Target, a Dps family protein from Microcella: MATVTAAPQGAKTAELTKGVAAHLTPVVIDLMALAVEGKQAHWHVRGVNFMPVHELLDALVDHAREFSDLAAERIVTLGQPLDARVATIGATTTVPAVSEGFQSTDALVAEVIAGIDATLVTLRSAIDELDEIDPVSQDLAIAITAALEKDRWFLFAHIAA

Starting design, an 82-residue minibinder: GNGEKNAEGYTKAIQALTALMAKFVRLLNKIEESPSPSKELKEEFEETYNEMKRYMDEYDLSFFFKDMVEFLKKKYEEAMAR

Structure prediction before any mutation:
Amino acid sequence: MATVTAAPQGAKTAELTKGVAAHLTPVVIDLMALAVEGKQAHWHVRGVNFMPVHELLDALVDHAREFSDLAAERIVTLGQPLDARVATIGATTTVPAVSEGFQSTDALVAEVIAGIDATLVTLRSAIDELDEIDPVSQDLAIAITAALEKDRWFLFAHIAA
Amino acid sequence: GNGEKNAEGYTKAIQALTALMAKFVRLLNKIEESPSPSKELKEEFEETYNEMKRYMDEYDLSFFFKDMVEFLKKKYEEAMAR
Repeated sequence: MATVTAAPQGAKTAELTKGVAAHLTPVVIDLMALAVEGKQAHWHVRGVNFMPVHELLDALVDHAREFSDLAAERIVTLGQPLDARVATIGATTTVPAVSEGFQSTDALVAEVIAGIDATLVTLRSAIDELDEIDPVSQDLAIAITAALEKDRWFLFAHIAA
Repeated sequence: GNGEKNAEGYTKAIQALTALMAKFVRLLNKIEESPSPSKELKEEFEETYNEMKRYMDEYDLSFFFKDMVEFLKKKYEEAMAR
């Protein structure tokens, strides 16, 4: 039997769309956690390089929120639900909580970078798995990765100097 | 299936490693603030370092974590040399 080359929108298999949801949902969760922990750090950072670090952390938060929305909307565009409620994020994120209270620039930046690195691991797994499932979803994960690596570079440069 | 089991173990390993990284940063901060860090604090820092290295090697995570881990270790060595 010949395969129809222009399949209708609803012809995507449940297996394909469930695969996208399975691999992008952890990305959404880590990005949402990163935004929360990044904002906590943004409020409490003190010391050397305060102003640029304060601003860089807020930019990271904005990026993380924007990319979490893009990833979640990709999942629902394909007809799959996700669970990214607060309790689910807390139970399943790989992003660690930052230290409480006012902290030095070096300490909070290092903790936020650990959160970025955890998120980058989750993104790499998604990129690898989506290669055979859905290149459009893979392309989104690649774009998010590049953006977070740039944010990481800017933050790391402030503590490495 | 097997993928589910591997994914669960891998996720737990990432969570353990990131928790160790957060602890590592806190230990370094305490060491740098102390004019004479206790033997116990130094031992805990070095044990945390070794445990992170084992996780990075076992799960092939060095690409993501090694530069920060080694940077913090170098700061520790500088603190010990003062």

The site is mostly helical, running from the target's Asp106 to Ser125 and across to Arg152, Phe156 and Ile159, with a loop from Thr94 to Gln103 alongside. The binder faces it with helices 1 and 3. All structures and effects on binding described here come from computation, not experiment. Each trial mutates the binder's running best, initially the starting design.

Trial 1. The binder's loop residue Leu61 rests on the target's Val121. In helix 3, Asp67 forms a salt bridge with the target's Arg152 but lies near the like-charged Asp117. What follows from Leu61 to Trp with Asp67 to Gln?

Prediction: The variant ranks far worse, with no reliable placement on the target. Added bulk or lost charge could be responsible, and the two cannot be separated.

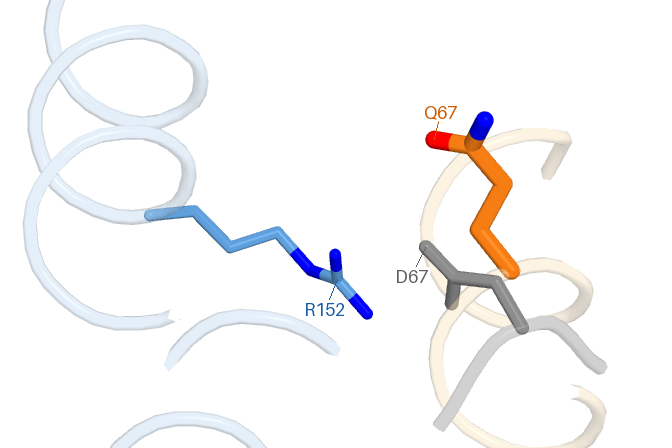
Asp67 to Gln near Arg152, overlaid on the earlier pose, with the old side chain gray, the new one orange and target residues blue. These views use one predicted model apiece and draw its polar contacts as dashes; the discussion ignores those that don't recur across predictions.

Trial 2. In helix 1, Gln15 hydrogen-bonds to the target's Thr93 backbone and lies against Thr94, while Arg26 grazes the target's Ser99 and Glu111. How do Gln15 to Glu and Arg26 to Asn fare together?

Prediction: The design is predicted to bind far worse, and its pose is uncertain. Both mutations make the binder more negative, which may suit this rather acidic site poorly.

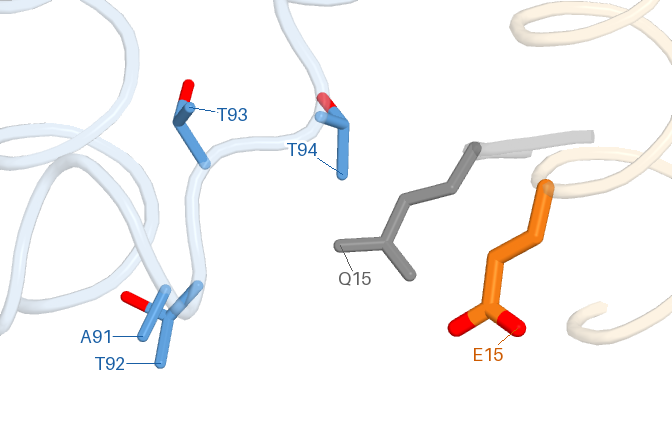
Gln15 to Glu beside the target's Ala91 to Thr94.

Trial 3. Tyr10 in helix 1 touches the target's Val121, and Asp67 pairs with its Arg152. What about Tyr10 to Met plus Asp67 to Trp?

Prediction: This ranks far worse and yields no dependable pose. Losing an aromatic contact or replacing a charge with a large ring might explain it.

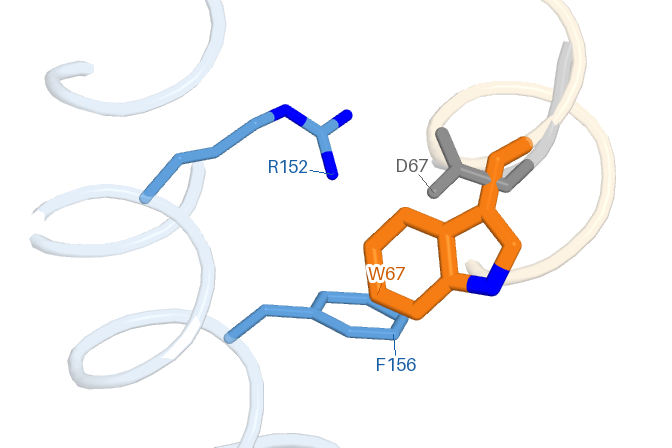
Asp67 to Trp near the target's Arg152 and Phe156, overlaid on the earlier pose.

Trial 4. Phe71 in helix 3 sits against the target's Phe156, Ile159 and Ala160. What does Phe71 to Ile do?

Prediction: The ranking is about the same, and the starting design stays. Ile71 keeps Phe156 and Ala160 but loses Ile159. Meanwhile the binder's Arg26 gains a hydrogen bond to Ser99, and its Asp67 meets Phe156. A smaller hydrophobic side chain seems tolerable here.

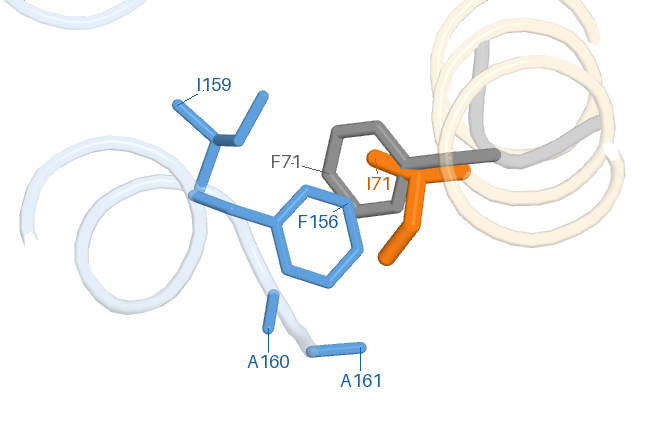
Phe71 to Ile among the target's Phe156, Ile159, Ala160 and Ala161.

Trial 5. Phe65 in helix 3 covers the target's Asp117 and Val121, and Phe71 occupies the patch around Phe156. How does Phe65 to Tyr with Phe71 to Gln compare?

Prediction: Far worse binding is predicted, without a trustworthy pose. Both mutations put polar groups into packed positions, where shedding water may be costly.

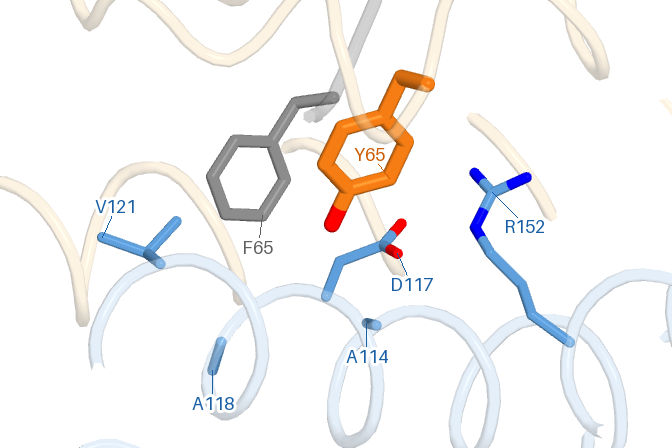
Phe65 to Tyr near the target's Ala114, Asp117, Ala118, Val121 and Arg152.

Trial 6. In helix 1, Thr18 hydrogen-bonds to the target's Thr94 backbone and touches Pro96 and Ala118. Val25 contacts the target's Ala107, Ala110 and Glu111. What comes of Thr18 to Ile and Val25 to Leu?

Prediction: The pair ranks better and becomes the running best. The pose shifts, placing Ile18 on Ala114, Asp117 and Ala118, and Leu25 on Ala110 and Glu111. The binder's Gln15 now reaches Val121, Ala22 meets Pro96, and Asn29 hydrogen-bonds to Ser99. Its Tyr10 and Ile14 leave Val121, and Ile14 also leaves Thr94. Larger hydrophobic groups plausibly cover this alanine-rich helix better, though neither mutation can be credited alone.

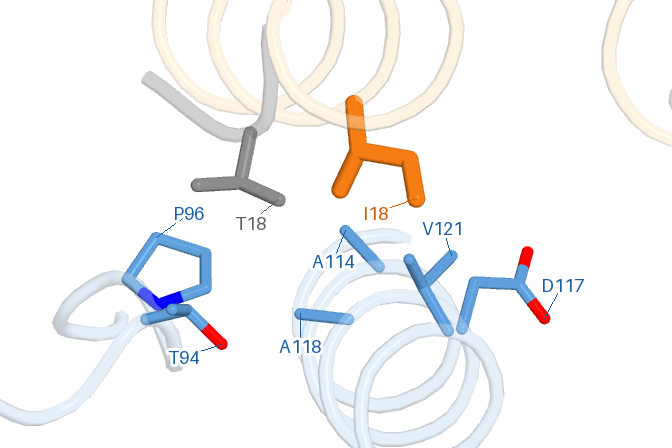
Thr18 to Ile with the target's Thr94, Pro96, Ala114, Asp117, Ala118 and Val121.

Trial 7. Ile18 now lies across the target's Ala114, Asp117 and Ala118. What is the effect of Ile18 to Met?

Prediction: The modelled interaction gets much weaker. Met18 retains only Ala118. The binder's Ile14 gains Val121 and Phe71 gains Phe156, but Gln15 leaves Val121, and Asp106 loses both its contact with Phe71 and its salt bridge to the binder's Lys75. A compact, branched side chain probably seats the helix better than a flexible one.

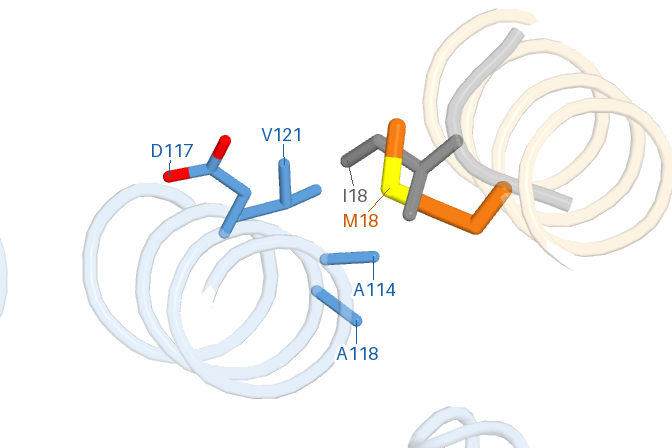
Ile18 to Met against the target's Ala114, Asp117, Ala118 and Val121.

Trial 8. Gln15 leans on the target's Val121. How does Gln15 to Val rank?

Prediction: It ranks worse. Val15 hardly reaches Val121, suggesting that length matters more here than hydrophobicity.

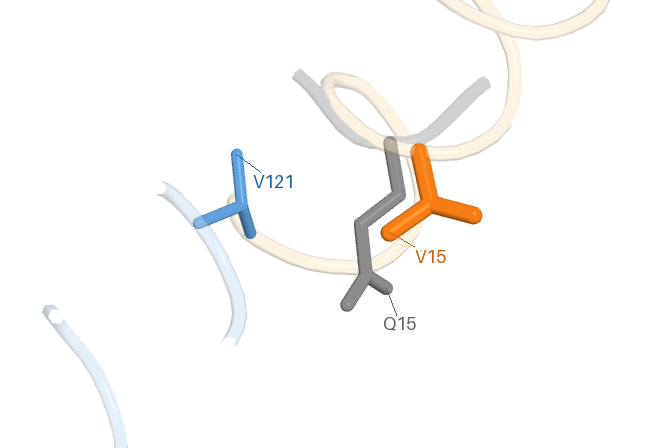
Gln15 to Val opposite the target's Val121.

Trial 9. Asp67 has its salt bridge with the target's Arg152 and also touches Phe156. What happens with Asp67 to Glu?

Prediction: Modelled binding is essentially unchanged, so Asp67 stays. Glu67 keeps Phe156 but loses the salt bridge. That exact pairing appears dispensable, perhaps because a nearby negative charge still complements the arginine.

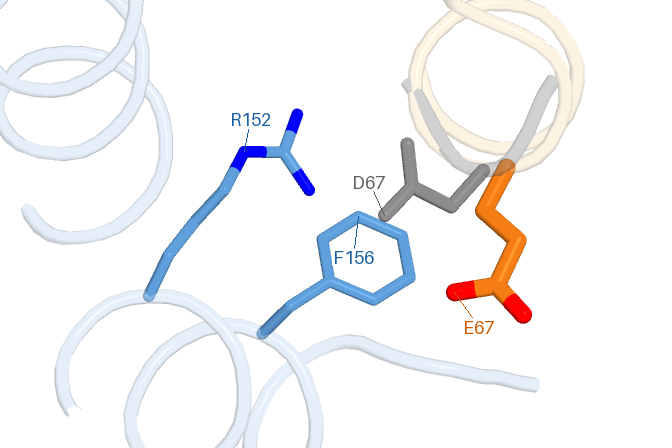
Asp67 to Glu beside the target's Arg152 and Phe156.

Trial 10. With Asp67 still contacting the target's Arg152 and Phe156, what does Asp67 to Phe give?

Prediction: The variant is predicted to bind far worse. Phe67 touches Phe156 without the salt bridge, and the binder's Ile14 picks up Val121. Since Glu also lacked the bridge, the loss of charge or the ring's bulk is a likelier cause.

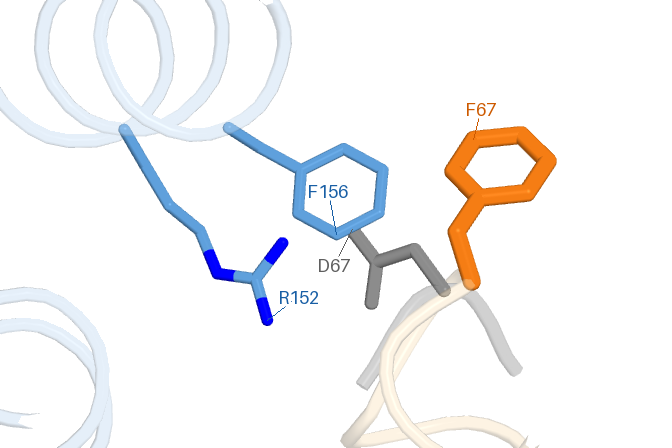
Asp67 to Phe beside the target's Arg152 and Phe156.

Trial 11. From the same position by the target's Arg152 and Phe156, how does Asp67 to Leu do?

Prediction: The modelled interaction gets weaker. Leu67 keeps only Phe156, and the binder's Met68 loses the target's Ala110. Taken together, Glu, Phe and Leu suggest that this position prefers an acid to a hydrophobic group.

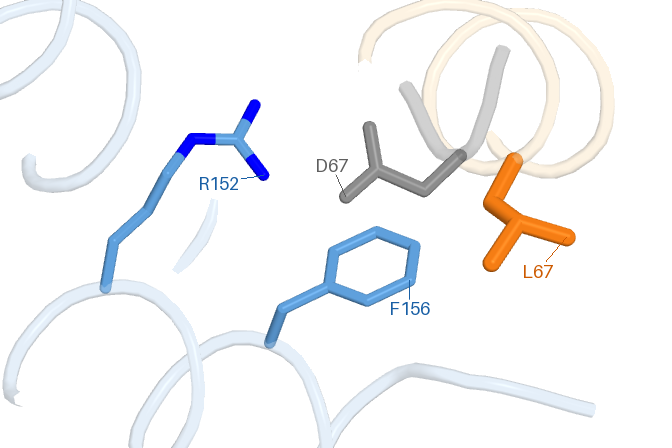
Asp67 to Leu beside the target's Arg152 and Phe156.

Trial 12. Ile18 contacts the target's Ala114, Asp117 and Ala118, and Phe65 also rests on Asp117. What results from Ile18 to Phe with Phe65 to Asn?

Prediction: The design ranks far worse. Phe18 trades Ala114 for Val121, while Asn65 only brushes Asp117 and Arg152. The binder's Ile14 replaces Gln15 on Val121, and Phe71 leaves Asp106. Either crowding at position 18 or lost coverage at 65 could account for the drop.

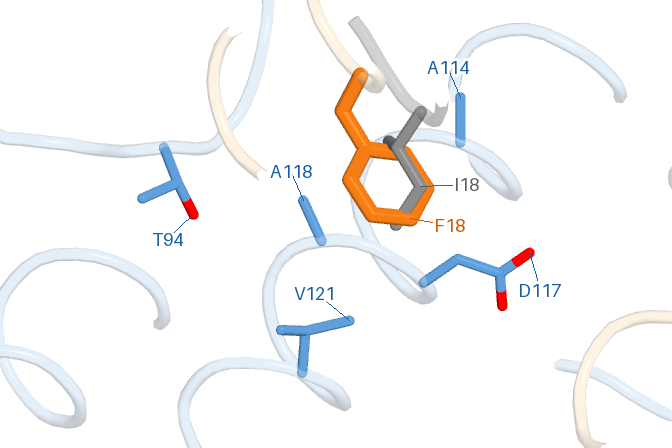
Ile18 to Phe with the target's Thr94, Ala114, Asp117, Ala118 and Val121.

Trial 13. In the running best, Phe71 touches the target's Asp106, Ala110 and Ile159. Where does Phe71 to Asn lead?

Prediction: Binding is predicted to be far worse, and the binder cannot be placed reliably. Given that Ile was tolerated earlier, a small polar amide probably offers too little hydrophobic surface.

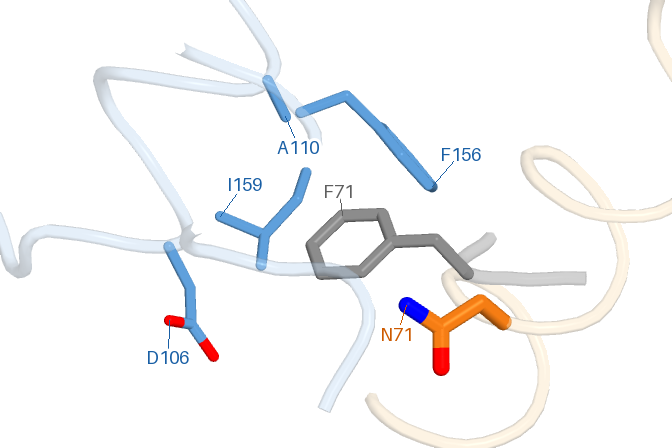
Phe71 to Asn near the target's Asp106, Ala110, Phe156 and Ile159, overlaid on the earlier pose.

Trial 14. Leu25 sits on the target's Ala110 and Glu111. What does Leu25 to Met change?

Prediction: It ranks worse, although Met25 keeps these partners and adds Ala107. The contacts do not explain the decline; ordering a more flexible side chain may carry a cost.

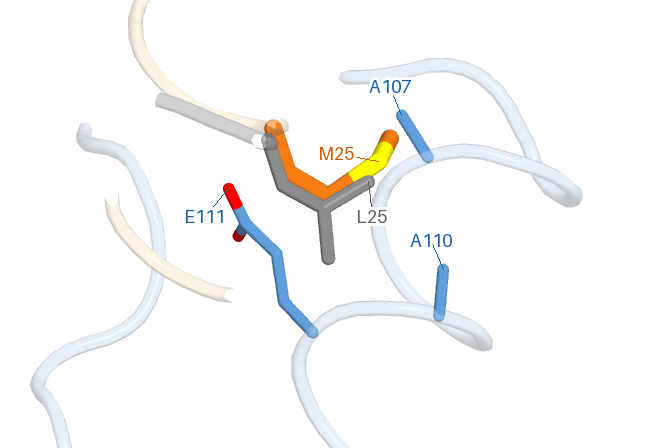
Leu25 to Met against the target's Ala107, Ala110 and Glu111.

Trial 15. Asn29 in helix 1 hydrogen-bonds to the target's Ser99 and Gln103 and lies against the latter, while Asp67 contacts Arg152 and Phe156. How do Asn29 to Glu and Asp67 to Lys fare?

Prediction: They rank far worse, leaving the pose unresolved. Repulsion is plausible at either spot, since Glu29 would be near the target's Glu100 and Glu111, and Lys67 near its Arg152.

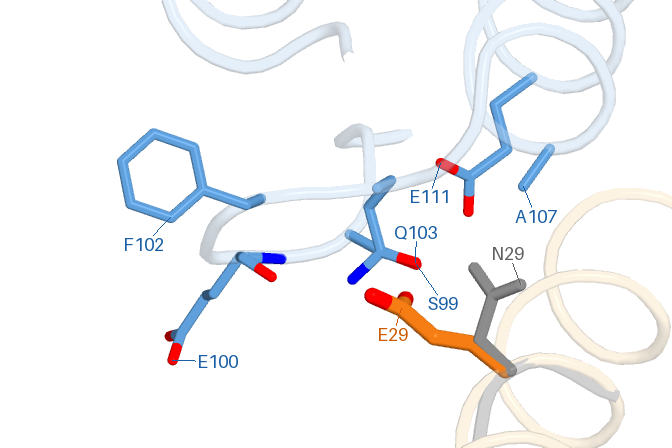
Asn29 to Glu near the target's Ser99, Glu100, Gln103 and Glu111, overlaid on the earlier pose.

Trial 16. Ile18 covers the target's Ala114, Asp117 and Ala118, and Ala22, a turn along helix 1, touches Pro96. What follows from Ile18 to Lys with Ala22 to Leu?

Prediction: Far worse binding is expected, and no convincing pose emerges. Lys18 may bury a charge against alanines, or Leu22 may crowd the loop.

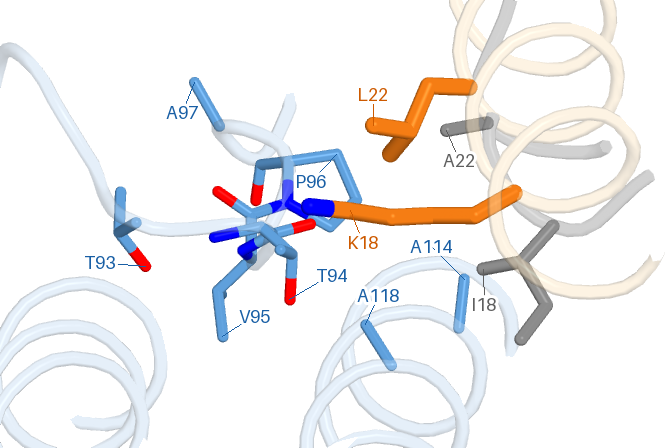
Ile18 to Lys and Ala22 to Leu near the target's Thr93 to Ala97, Ala114 and Ala118, overlaid on the earlier pose.

Trial 17. Phe71 remains against the target's Asp106, Ala110 and Ile159. What is the effect of Phe71 to Tyr?

Prediction: The modelled interaction gets stronger, and Tyr71 joins the running best. It keeps Ala110 and Ile159 and exchanges Asp106 for Phe156, while the binder's Ile14 regains Val121. No hydrogen bond appears for the hydroxyl, so the benefit may lie in how the ring settles on the hydrophobic patch.

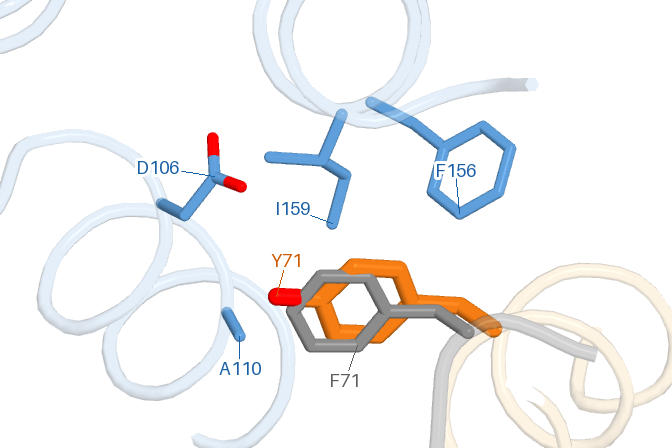
Phe71 to Tyr among the target's Asp106, Ala110, Phe156 and Ile159.

Trial 18. Ile14 in helix 1 touches the target's Val121, and Asn29 hydrogen-bonds to its Ser99. What comes of Ile14 to Gln with Asn29 to Arg?

Prediction: The design is predicted to bind better, and both mutations are kept. Gln14 holds on to Val121. Arg29 gives up Ser99, hydrogen-bonds to the Glu100 backbone and to Gln103, and lies along Gln103. The binder's Ile18 also gains a contact with Ala114. Arginine's reach and hydrogen-bond donors may suit this loop, but its share of the gain is not isolated.

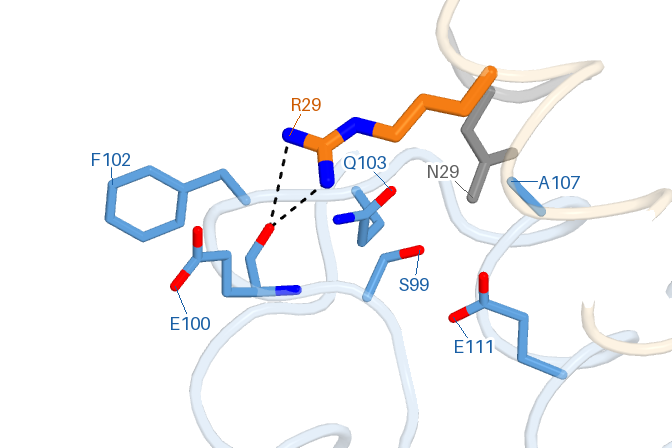
Asn29 to Arg with the target's Ser99, Glu100, Phe102, Gln103, Ala107 and Glu111.

The best design overall carries Ile14 to Gln, Thr18 to Ile, Val25 to Leu, Asn29 to Arg and Phe71 to Tyr. It ranks far better than the start, and its interface is predicted with confidence.

Final design: GNGEKNAEGYTKAQQALIALMAKFLRLLRKIEESPSPSKELKEEFEETYNEMKRYMDEYDLSFFFKDMVEYLKKKYEEAMAR

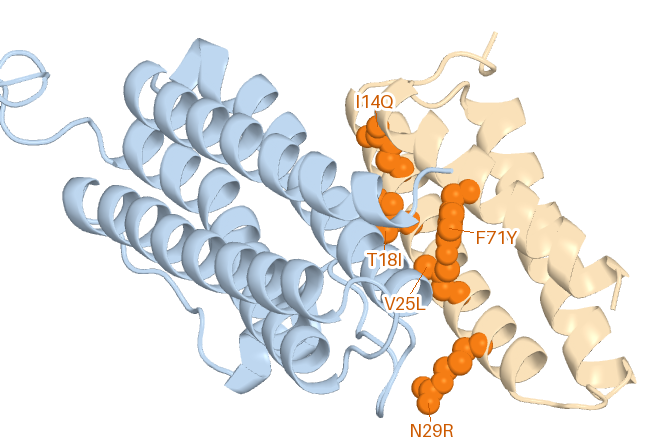
The final complex, with the target pale blue, the binder pale orange and side chains that differ from the start as orange spheres.

Along helix 1, the predictions favor branched hydrophobic side chains against the target's alanine-rich helix: Ile18 over Ala114, Asp117 and Ala118, and Leu25 over Ala110 and Glu111. The binder's small Ala22 joins Ile18 at the target's Pro96, and Gln14 touches Val121. The long hydrogen-bond donor Arg29 meets the loop at Glu100 and Gln103, though it was tested only together with Gln14.

Along helix 3, they favor a substantial hydrophobic group at position 71, with Tyr the best tried, facing the target's Ala110, Phe156 and Ile159. Position 67 prefers an acid near the target's Arg152. The binder's Phe64 on Arg124, Phe65 on Asp117, Met68 on Ala110, Ile113 and Phe156, and Lys75 paired with Asp106 complete the modelled interface, though none was mutated alone.

The predictions argue against Met at binder positions 18 and 25, Val at 15, Leu or Phe at 67, and Asn at 71. Lys at 18 or 67, Phe at 18, Leu at 22, Glu at 29 and more polar residues at 65 are also suspect, but ranked poorly only in combination with other mutations.